Q: What chemical problem does this site pose for a binder?

A: It mixes surfaces that want different partners. The target is a DUF134 domain-containing protein from Archaea, and its site is built mostly from helices. One stretch is greasy, with leucine, valine and alanine. Around it sit acids, arginines and an exposed tryptophan, and a short loop offers backbone polar groups. A binder has to bury the greasy part while answering each charge with its opposite.

Q: Here are the sequences I'm starting from.
Target: MRIVENLPGSFLFGPLNVPPGRLEFLELGLGQVEALRLCDIEGLTQEEAAERLGISRRTLWTDLKEARSRVARALTEGLGIRIVSNGLEYKKE
Starting binder: SERYWKRARLLLVAFLLNPVDEFESSIEEFKQIISNLRRYFKKAESLFEEMKKEGGDDEDSKAALSFAATIVRMFARRIASYERVLAKKEASS

Computed backbone of the complex, before any changes:
């Protein structure tokens, strides 16, 4: 198993007219970002994307639906998006 | 160009909030989904053509045009993907 280093700073996206210290952020996991890329950028079907990711079609649909909703909300409400790594557990506290 | 950013954002939100369970949808539901996607695709194409016609050489105008082009491609790819799903459903009926 390859150890995946936690990416420093995570990727942050948001409206440029708001300083990052004043933005509220919604989180997206790397798996959710990958689902968006496969289905919404590359145009794979949900079945094809699930196979590519090695997950069930139901799990893909759940992840994709949530990811799409979060992006749409961020765009509508002017929120930021924080991309978080799934290679290591998010450290609490 | 502010109005073009708003229209592009709304089209992207519509793209993201058009959720469909590709596996569970009936043939008739899927045909209606594709028809709806084609209507949005035409709106995205119209936006892109309007922006090309007005033409701007500044960075904001170029970025907005690139964003609209991406949205057009996203709709086109989803339609193509869903046509494949529909063909598969019809072959199985």
């Amino acid at each position: 198993m390859r150890i995946v280093e936690n990416l420093p700073g995570s990727f942050l996206f948001g409206p440029l007219n708001v300083p990052p210290g004043r933005l509220e952020f919604l989180e997206l996991g790397l798996g959710q970002v990958e689902a968006l890329r496969l289905c919404d950028i590359e145009g794979l079907t949900q079945e094809e994307a699930a196979e590519r990711l090695g997950i069930s079609r139901r799990t893909l649909w759940t992840d994709l639906k949530e990811a799409r909703s979060r992006v749409a909300r961020a765009l509508t409400e002017g929120l930021g998006i924080r991309i978080v790594s799934n290679g290591l557990e998010y450290k609490k506290e | 160009s502010e109005r073009y950013w708003k229209r592009a954002r709304l089209l992207l939100v519509a793209f993201l909030l058009n959720p469909v369970d590709e596996f569970e949808s009936s043939i008739e539901e899927f045909k209606q989904i594709i028809s709806n996607l084609r209507r949005y695709f035409k709106k995205a194409e119209s936006l892109f053509e309007e922006m090309k016609k007005e033409g701007g050489d500044d960075e904001d105008s170029k970025a907005a045009l690139s964003f609209a082009a991406t949205i057009v491609r996203m709709f086109a790819r989803r339609i193509a993907s869903y046509e494949r799903v529909l063909a598969k459903k019809e072959a199985s009926s």
How does the binder sit, and how far can the comparisons be trusted?

A: Its helix 1 covers the greasy stretch around target Leu75 and Ala72. The loop after it, residues 19 to 24, meets target Gln46, Arg57 and Trp61. Helix 3 lies along target residues 40 to 48. Every structure and every outcome here is computed from the modelled interface; nothing has been measured at the bench.

Q: Take Leu12→Trp first. Leu12 is in helix 1 and packs against target Leu75. What does the larger aromatic do?

A: This mutant is predicted to bind worse, so the starting design remains the best design so far. Trp12 still packs on Leu75, so the contact survives without paying off. Perhaps the bulkier ring fits less well than leucine in a space already filled.

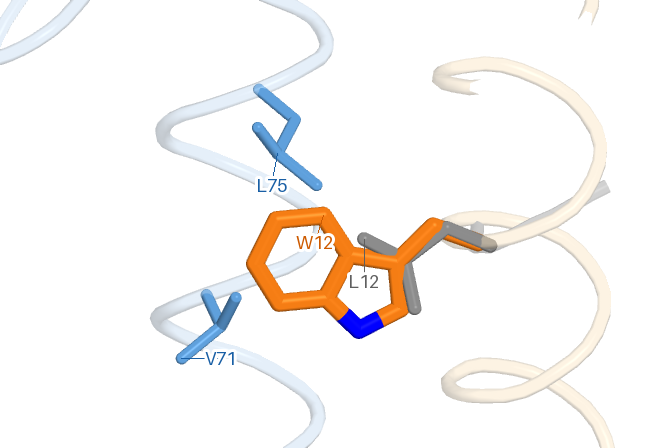
Close-up of Leu12→Trp with target Val71 and Leu75; the old side chain is gray, the new one orange and the target's residues blue. In every panel, a dashed line is a polar contact in that particular model; the text follows the consensus of the predictions, so the two can differ.

Q: Now the loop: Glu22→His. What was Glu22 doing, and can His22 replace it?

A: The mutant is predicted to bind far more weakly, and the change is dropped. Glu22 packs on target Thr45 and Gln46, and its side chain hydrogen-bonds to the backbone of Gln46. The model can't place His22 reliably, so its new contacts can't be read. Losing the acid's charge and shape is a likely cause.

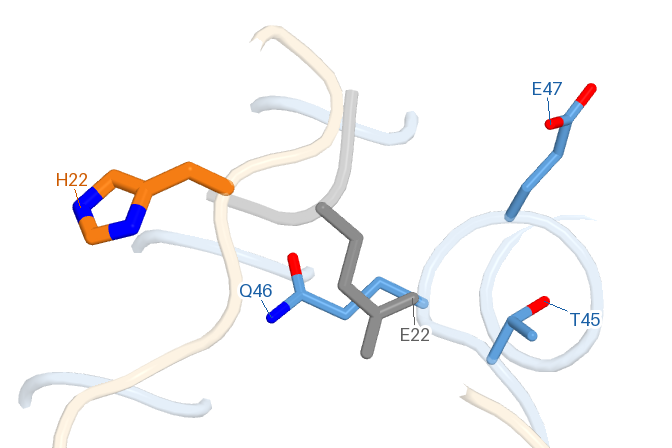
Close-up of Glu22→His with target Thr45, Gln46 and Glu47.

Q: One residue along, Phe23 packs on target Arg57. What about Phe23→Asp?

A: This one is predicted to bind better, and it becomes the best design so far. Asp23 still packs on Arg57 and adds a salt bridge to it. Binder Asp21 also gains a hydrogen bond to target Trp61. The likely reason is charge: an acid suits an arginine better than a neutral ring does.

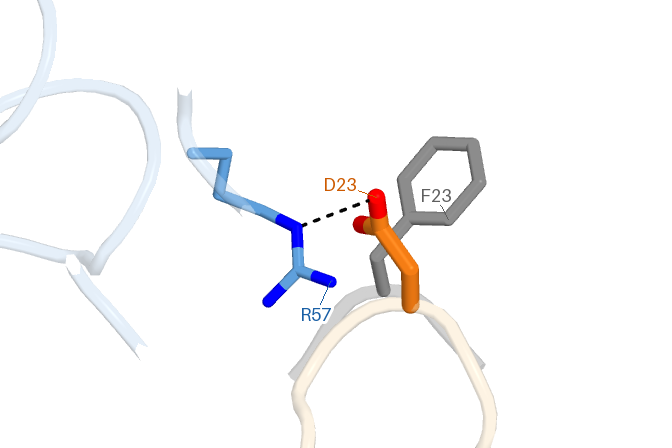
Close-up of Phe23→Asp with target Arg57.

Q: On helix 3, the side chain of Arg77 hydrogen-bonds to the backbone of target Ile41. Does Arg77→Lys matter?

A: Hardly: the mutant is predicted to bind about as well, so the best design so far stays. Lys77 gives up that hydrogen bond and packs on target Glu42 and Gly43 instead, while Asp21 loses its bond to Trp61. Keeping the positive charge near an acidic stretch may be what matters most.

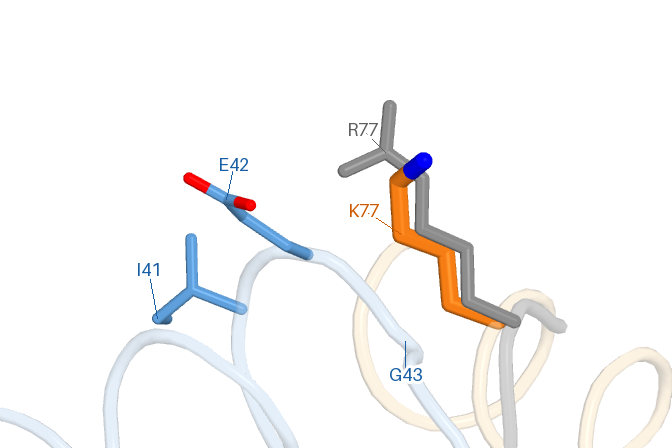
Close-up of Arg77→Lys with target Ile41, Glu42 and Gly43.

Q: Glu24 ends the contact loop, and in the best design so far it has no steady target contact. What happens with Glu24→Pro?

A: It is predicted to bind much worse, and the change is not kept. No lost contact explains this, and Pro24 itself can't be placed with confidence. Proline's rigid ring may disturb the loop that its neighbors depend on.

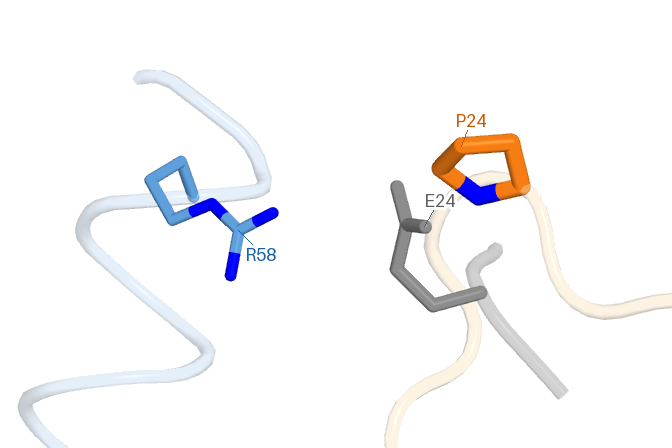
Close-up of Glu24→Pro with target Arg58.

Q: Next, three changes together: Glu22→Ser in the loop, with Arg84→Asn and Val85→His on helix 3. Arg84 pairs with target Glu48, and Val85 packs on target Thr45.

A: The triple mutant is predicted to bind far worse, and the best design so far is unchanged. Together the changes remove an acid, a base and a greasy side chain, all in contact with the target. None of the replacements is placed reliably, and the blame can't be divided among them.

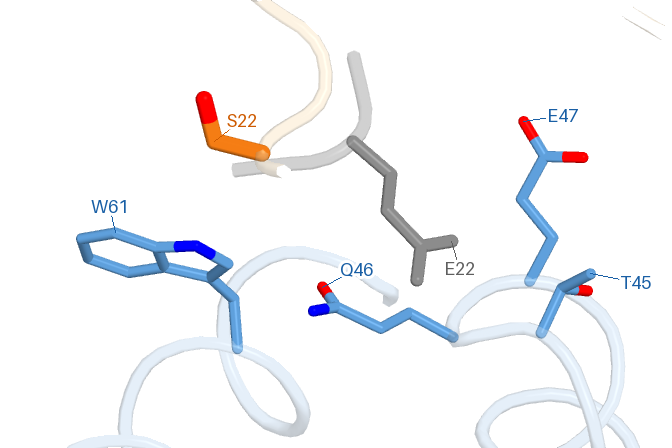
Close-up of Glu22→Ser with target Thr45, Gln46, Glu47 and Trp61.

Q: What about Val13→Leu in helix 1, Glu22→Gln in the loop and Ser81→Met on helix 3?

A: Again, binding is predicted to be far weaker, and none of the three is carried forward. Contacts actually grow in places: Leu13 reaches target Ala72, Leu75 and Thr76, and Met81 packs on Gly43 and Thr45, where Ser81 only grazed them. Gln22 even keeps its side-chain bond to the Gln46 backbone. But Leu17, Pro19 and Asp21 each lose a contact, perhaps because the added bulk shifts the binder.

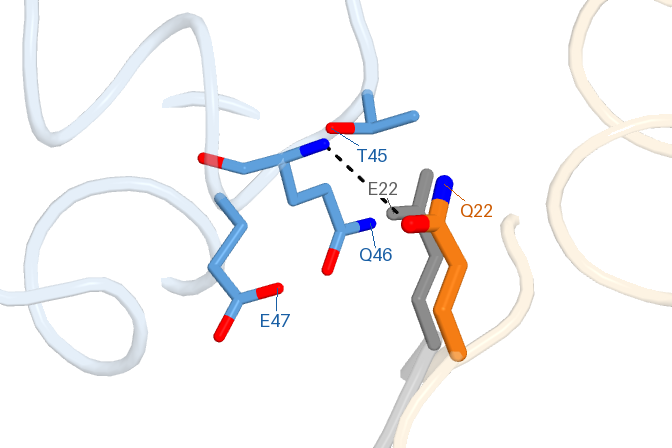
Close-up of Glu22→Gln with target Thr45, Gln46 and Glu47.

Q: Then Leu12→Tyr and Leu16→Met, both in helix 1, with Glu22→Lys. Leu16 packs on target Arg68, Val71 and Ala72.

A: This mutant is predicted to bind much more weakly, so the best design so far holds. None of the new side chains has a dependable position. Lys22 reverses a charge, which may hurt, but the helix 1 changes came with it and their share is unknown.

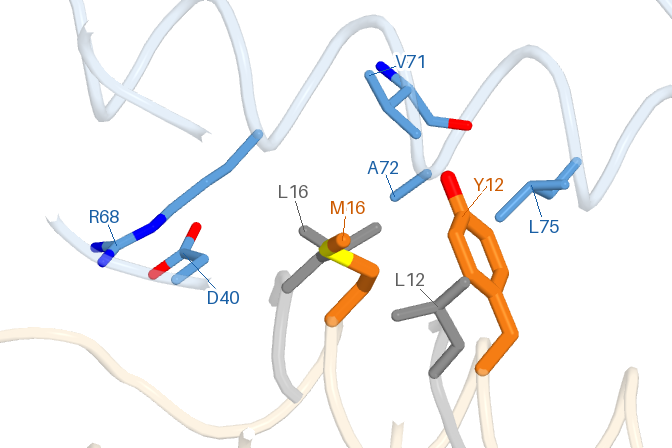
Close-up of Leu16→Met and Leu12→Tyr, laid onto the earlier design's pose, with target Asp40, Arg68, Val71, Ala72 and Leu75.

Q: Try Ser81 by itself, as Ser81→Ile. It sits on helix 3 beside target Gly43, Leu44 and Thr45.

A: The change is predicted to make binding far worse, and it is set aside. Ile81 packs on Gly43 and Thr45 more firmly than serine did, yet Val85 loses its packing on Thr45. The spot probably has little room for a large side chain.

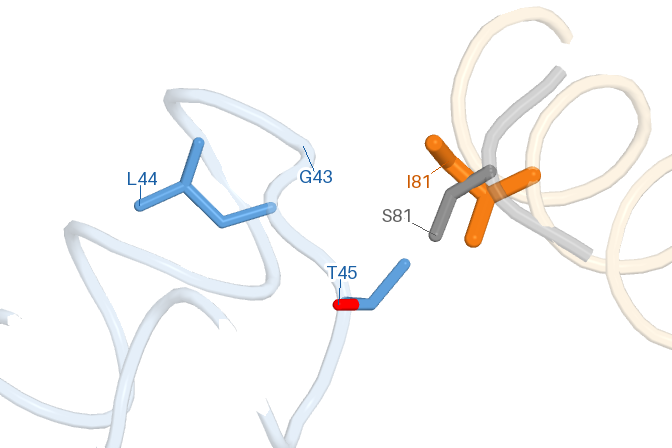
Close-up of Ser81→Ile with target Gly43, Leu44 and Thr45.

Q: Back at the loop's end, what does Glu24→Val do?

A: It is predicted to bind worse, though the drop is smaller than with proline. The best design so far stays. Val24 makes only a glancing contact with target Arg58. A negative charge near these arginines may help even without a steady contact, and valine lacks one.

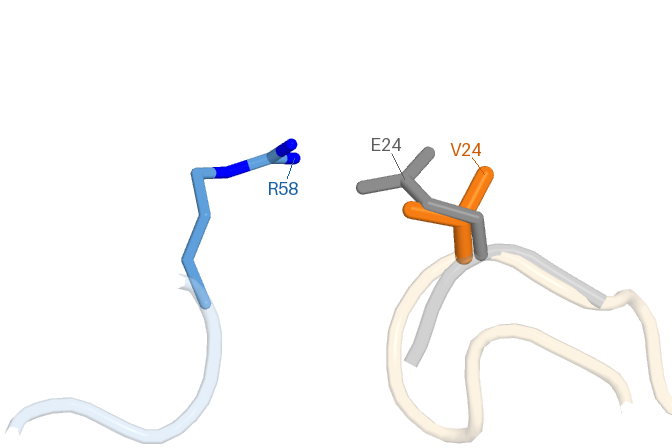
Close-up of Glu24→Val with target Arg58.

Q: Another set: Arg9→Met in helix 1, where Arg9 packs on target Leu75, plus Val20→Leu and Glu22→Trp in the loop. Val20 makes a backbone hydrogen bond to target Gln46.

A: Predicted binding is much weaker, and the set is rejected. All three new side chains are poorly placed in the model. Replacing the acid at 22 with a large neutral ring is a plausible cause, but the trio can't be separated.

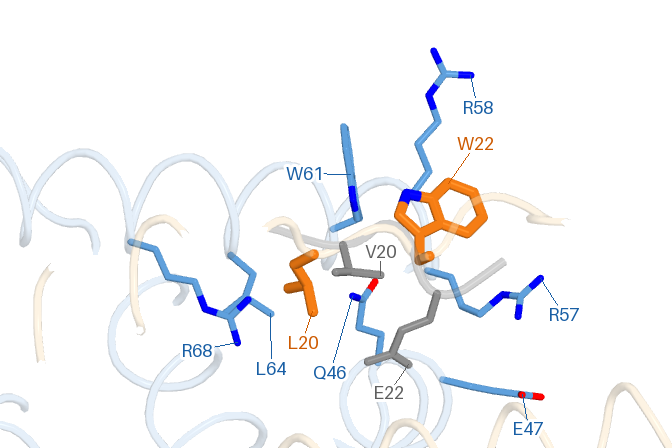
Close-up of Glu22→Trp and Val20→Leu with target Gln46, Glu47, Arg57, Arg58, Trp61, Leu64 and Arg68.

Q: Is Arg84→Lys a fair swap on helix 3?

A: It is predicted to bind about equally well, which isn't enough to replace the best design so far. Lys84 keeps the salt bridge to target Glu48, as its matching charge would suggest. Asp21 loses its hydrogen bond to Trp61, with no clear cost.

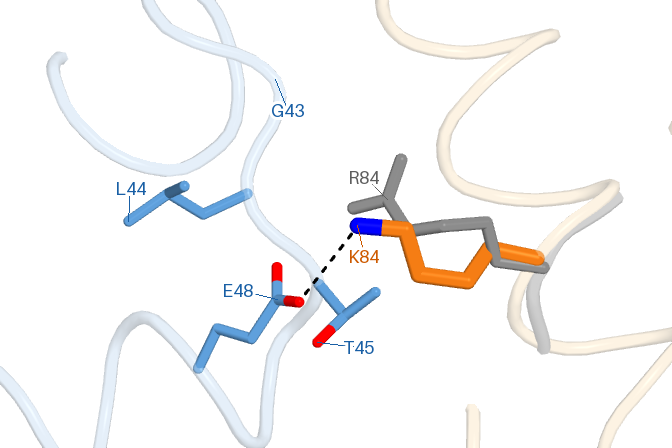
Close-up of Arg84→Lys with target Gly43, Leu44, Thr45 and Glu48.

Q: Asp21 itself pairs with target Arg57 and both packs on and hydrogen-bonds to Trp61. What does Asp21→His change?

A: It is predicted to bind far worse, and aspartate stays. His21 keeps only the packing on Trp61. Histidine is bulkier and can carry a positive charge, which may be unwelcome near Arg57.

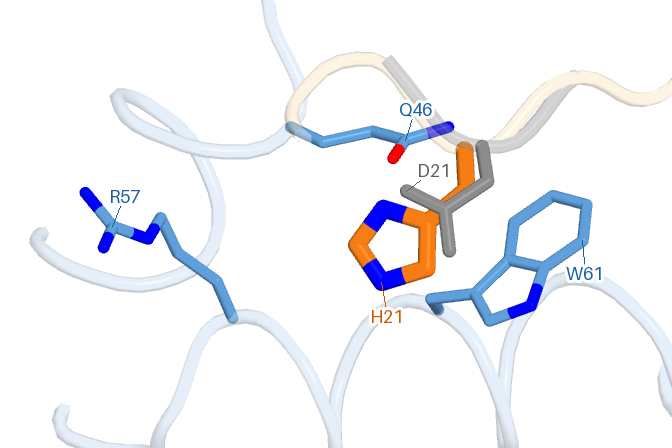
Close-up of Asp21→His with target Gln46, Arg57 and Trp61.

Q: And Asp21→Ser, combined with Val13→Met in helix 1 and Arg84→Ser on helix 3?

A: The combination is predicted to bind much more weakly, so nothing is carried forward. Its new side chains lack trustworthy positions. Serine at 84 can't supply the positive charge that pairs with Glu48, a likely part of the loss, though not one isolated here.

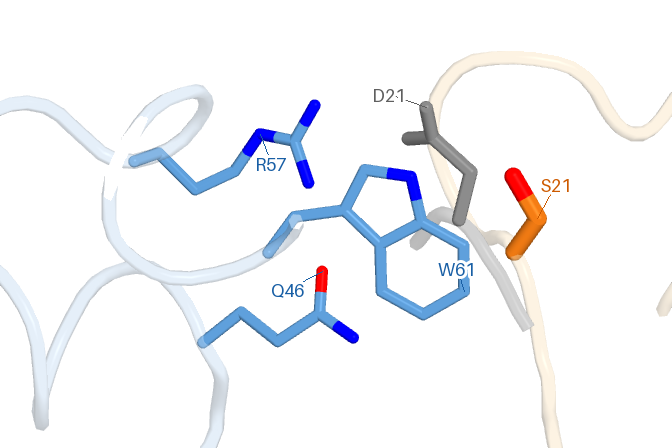
Close-up of Asp21→Ser, laid onto the earlier design's pose, with target Gln46, Arg57 and Trp61.

Q: Now Pro19→Gly and Asp21→Asn in the loop, with Ser92→Ala near the end of helix 3, away from the target.

A: This mutant is predicted to bind better and becomes the best design so far. The contacts don't explain why. Gly19 only skims Trp61 and Arg68, Asn21 keeps just its packing on Trp61, and Asp23 stops packing on Arg57. Ala92 touches nothing. The gain belongs to the three together.

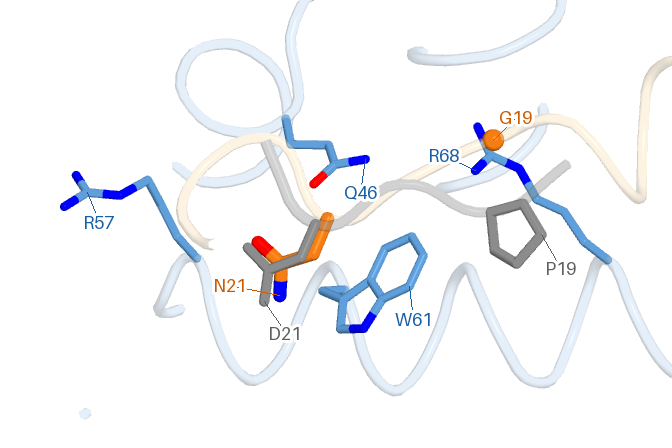
Close-up of Asp21→Asn and Pro19→Gly with target Gln46, Arg57, Trp61 and Arg68.

Q: What of changes off the interface: Phe41→His and Lys53→Ala in helix 2, and Asp57→Thr in the loop after it?

A: Predicted binding is essentially unchanged, so the best design so far stands. None of these positions has a steady target contact before or after, which fits the flat result.

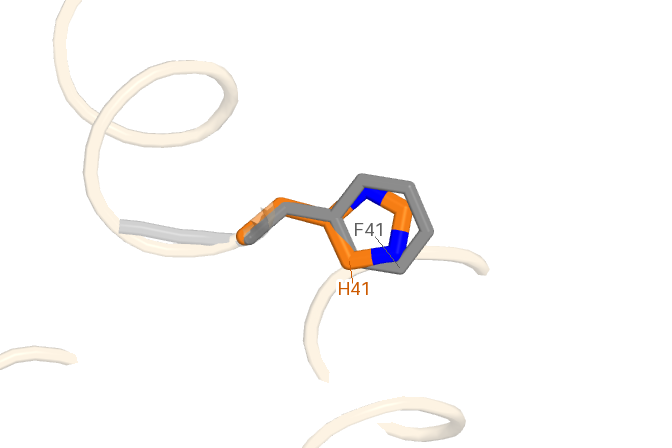
Close-up of Phe41→His, with no target residue close enough to be drawn.

Q: In helix 1, Leu17 packs on target Ala72. How does Leu17→Lys fare?

A: The mutant is predicted to bind about the same, and the leucine is retained. Lys17 loses the Ala72 contact, while Asp23 regains its packing on Arg57. That contact probably contributes little.

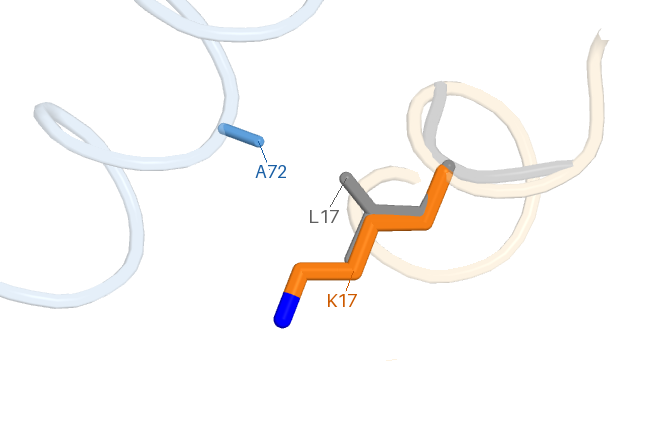
Close-up of Leu17→Lys with target Ala72.

Q: Helix 2 again: Ile33→Val, Lys43→Gln and Lys52→Arg?

A: No real difference is predicted, and the changes are not adopted. All three sites are clear of the target. Glu24 gains a salt bridge to target Arg58, yet with no visible benefit.

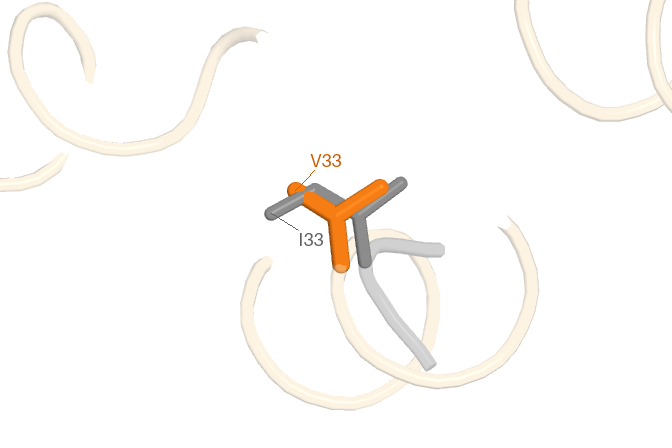
Close-up of Ile33→Val, with no target residue close enough to be drawn.

Q: And Val85→Glu, on helix 3 against Thr45?

A: It is predicted to bind worse, so valine stays. Glu85 only brushes Thr45, and the salt bridges from Arg84 to Glu48 and Lys88 to Glu47 disappear. An acid is probably a poor choice beside those two target acids.

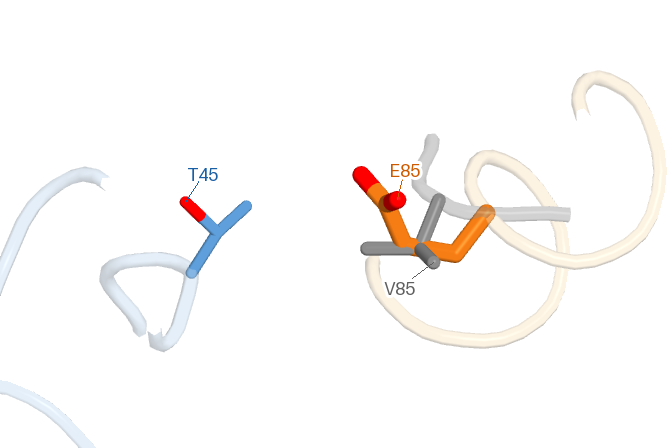
Close-up of Val85→Glu with target Thr45.

Q: Which design is best overall?

A: The one carrying Phe23→Asp, Pro19→Gly, Asp21→Asn and Ser92→Ala, which is predicted to bind far better than the start.
Final binder: SERYWKRARLLLVAFLLNGVNEDESSIEEFKQIISNLRRYFKKAESLFEEMKKEGGDDEDSKAALSFAATIVRMFARRIASYERVLAKKEAAS

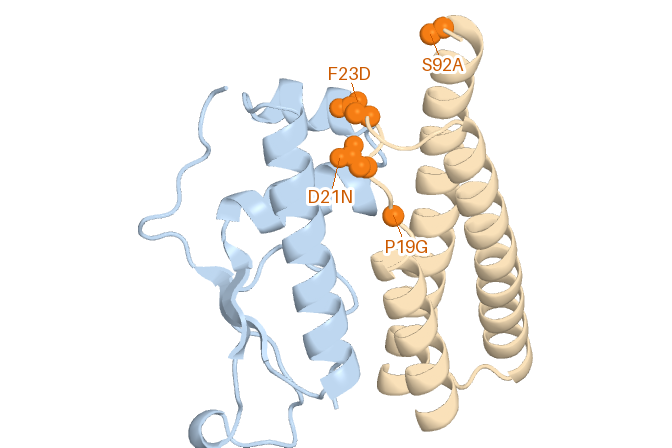
The whole final complex, with the target pale blue, the binder pale orange and the side chains that differ from the start shown as orange spheres.

Q: So what does this target want from a binder?

A: The predictions favor a greasy helix 1 against Leu75, Val71 and Ala72. Leucine at 12 beats tryptophan, and 17 tolerates lysine. Changes at 9, 13, 16 and 20 failed only in company, so those positions remain unsettled.

In the loop, keep glutamate at 22: histidine alone is costly, and every set that replaced it did badly. Aspartate at 23 suits Arg57. Position 21 disfavors histidine but accepts asparagine alongside glycine at 19 and alanine at 92. At 24, avoid proline and, less strongly, valine.

On helix 3, 77 and 84 accept either arginine or lysine, facing the target's acidic side. Keep 81 small, since isoleucine there is costly, and keep valine at 85 rather than glutamate. The helix 2 changes did nothing noticeable. The broad lesson is to match charge and size first, because extra contact alone often brought no predicted gain.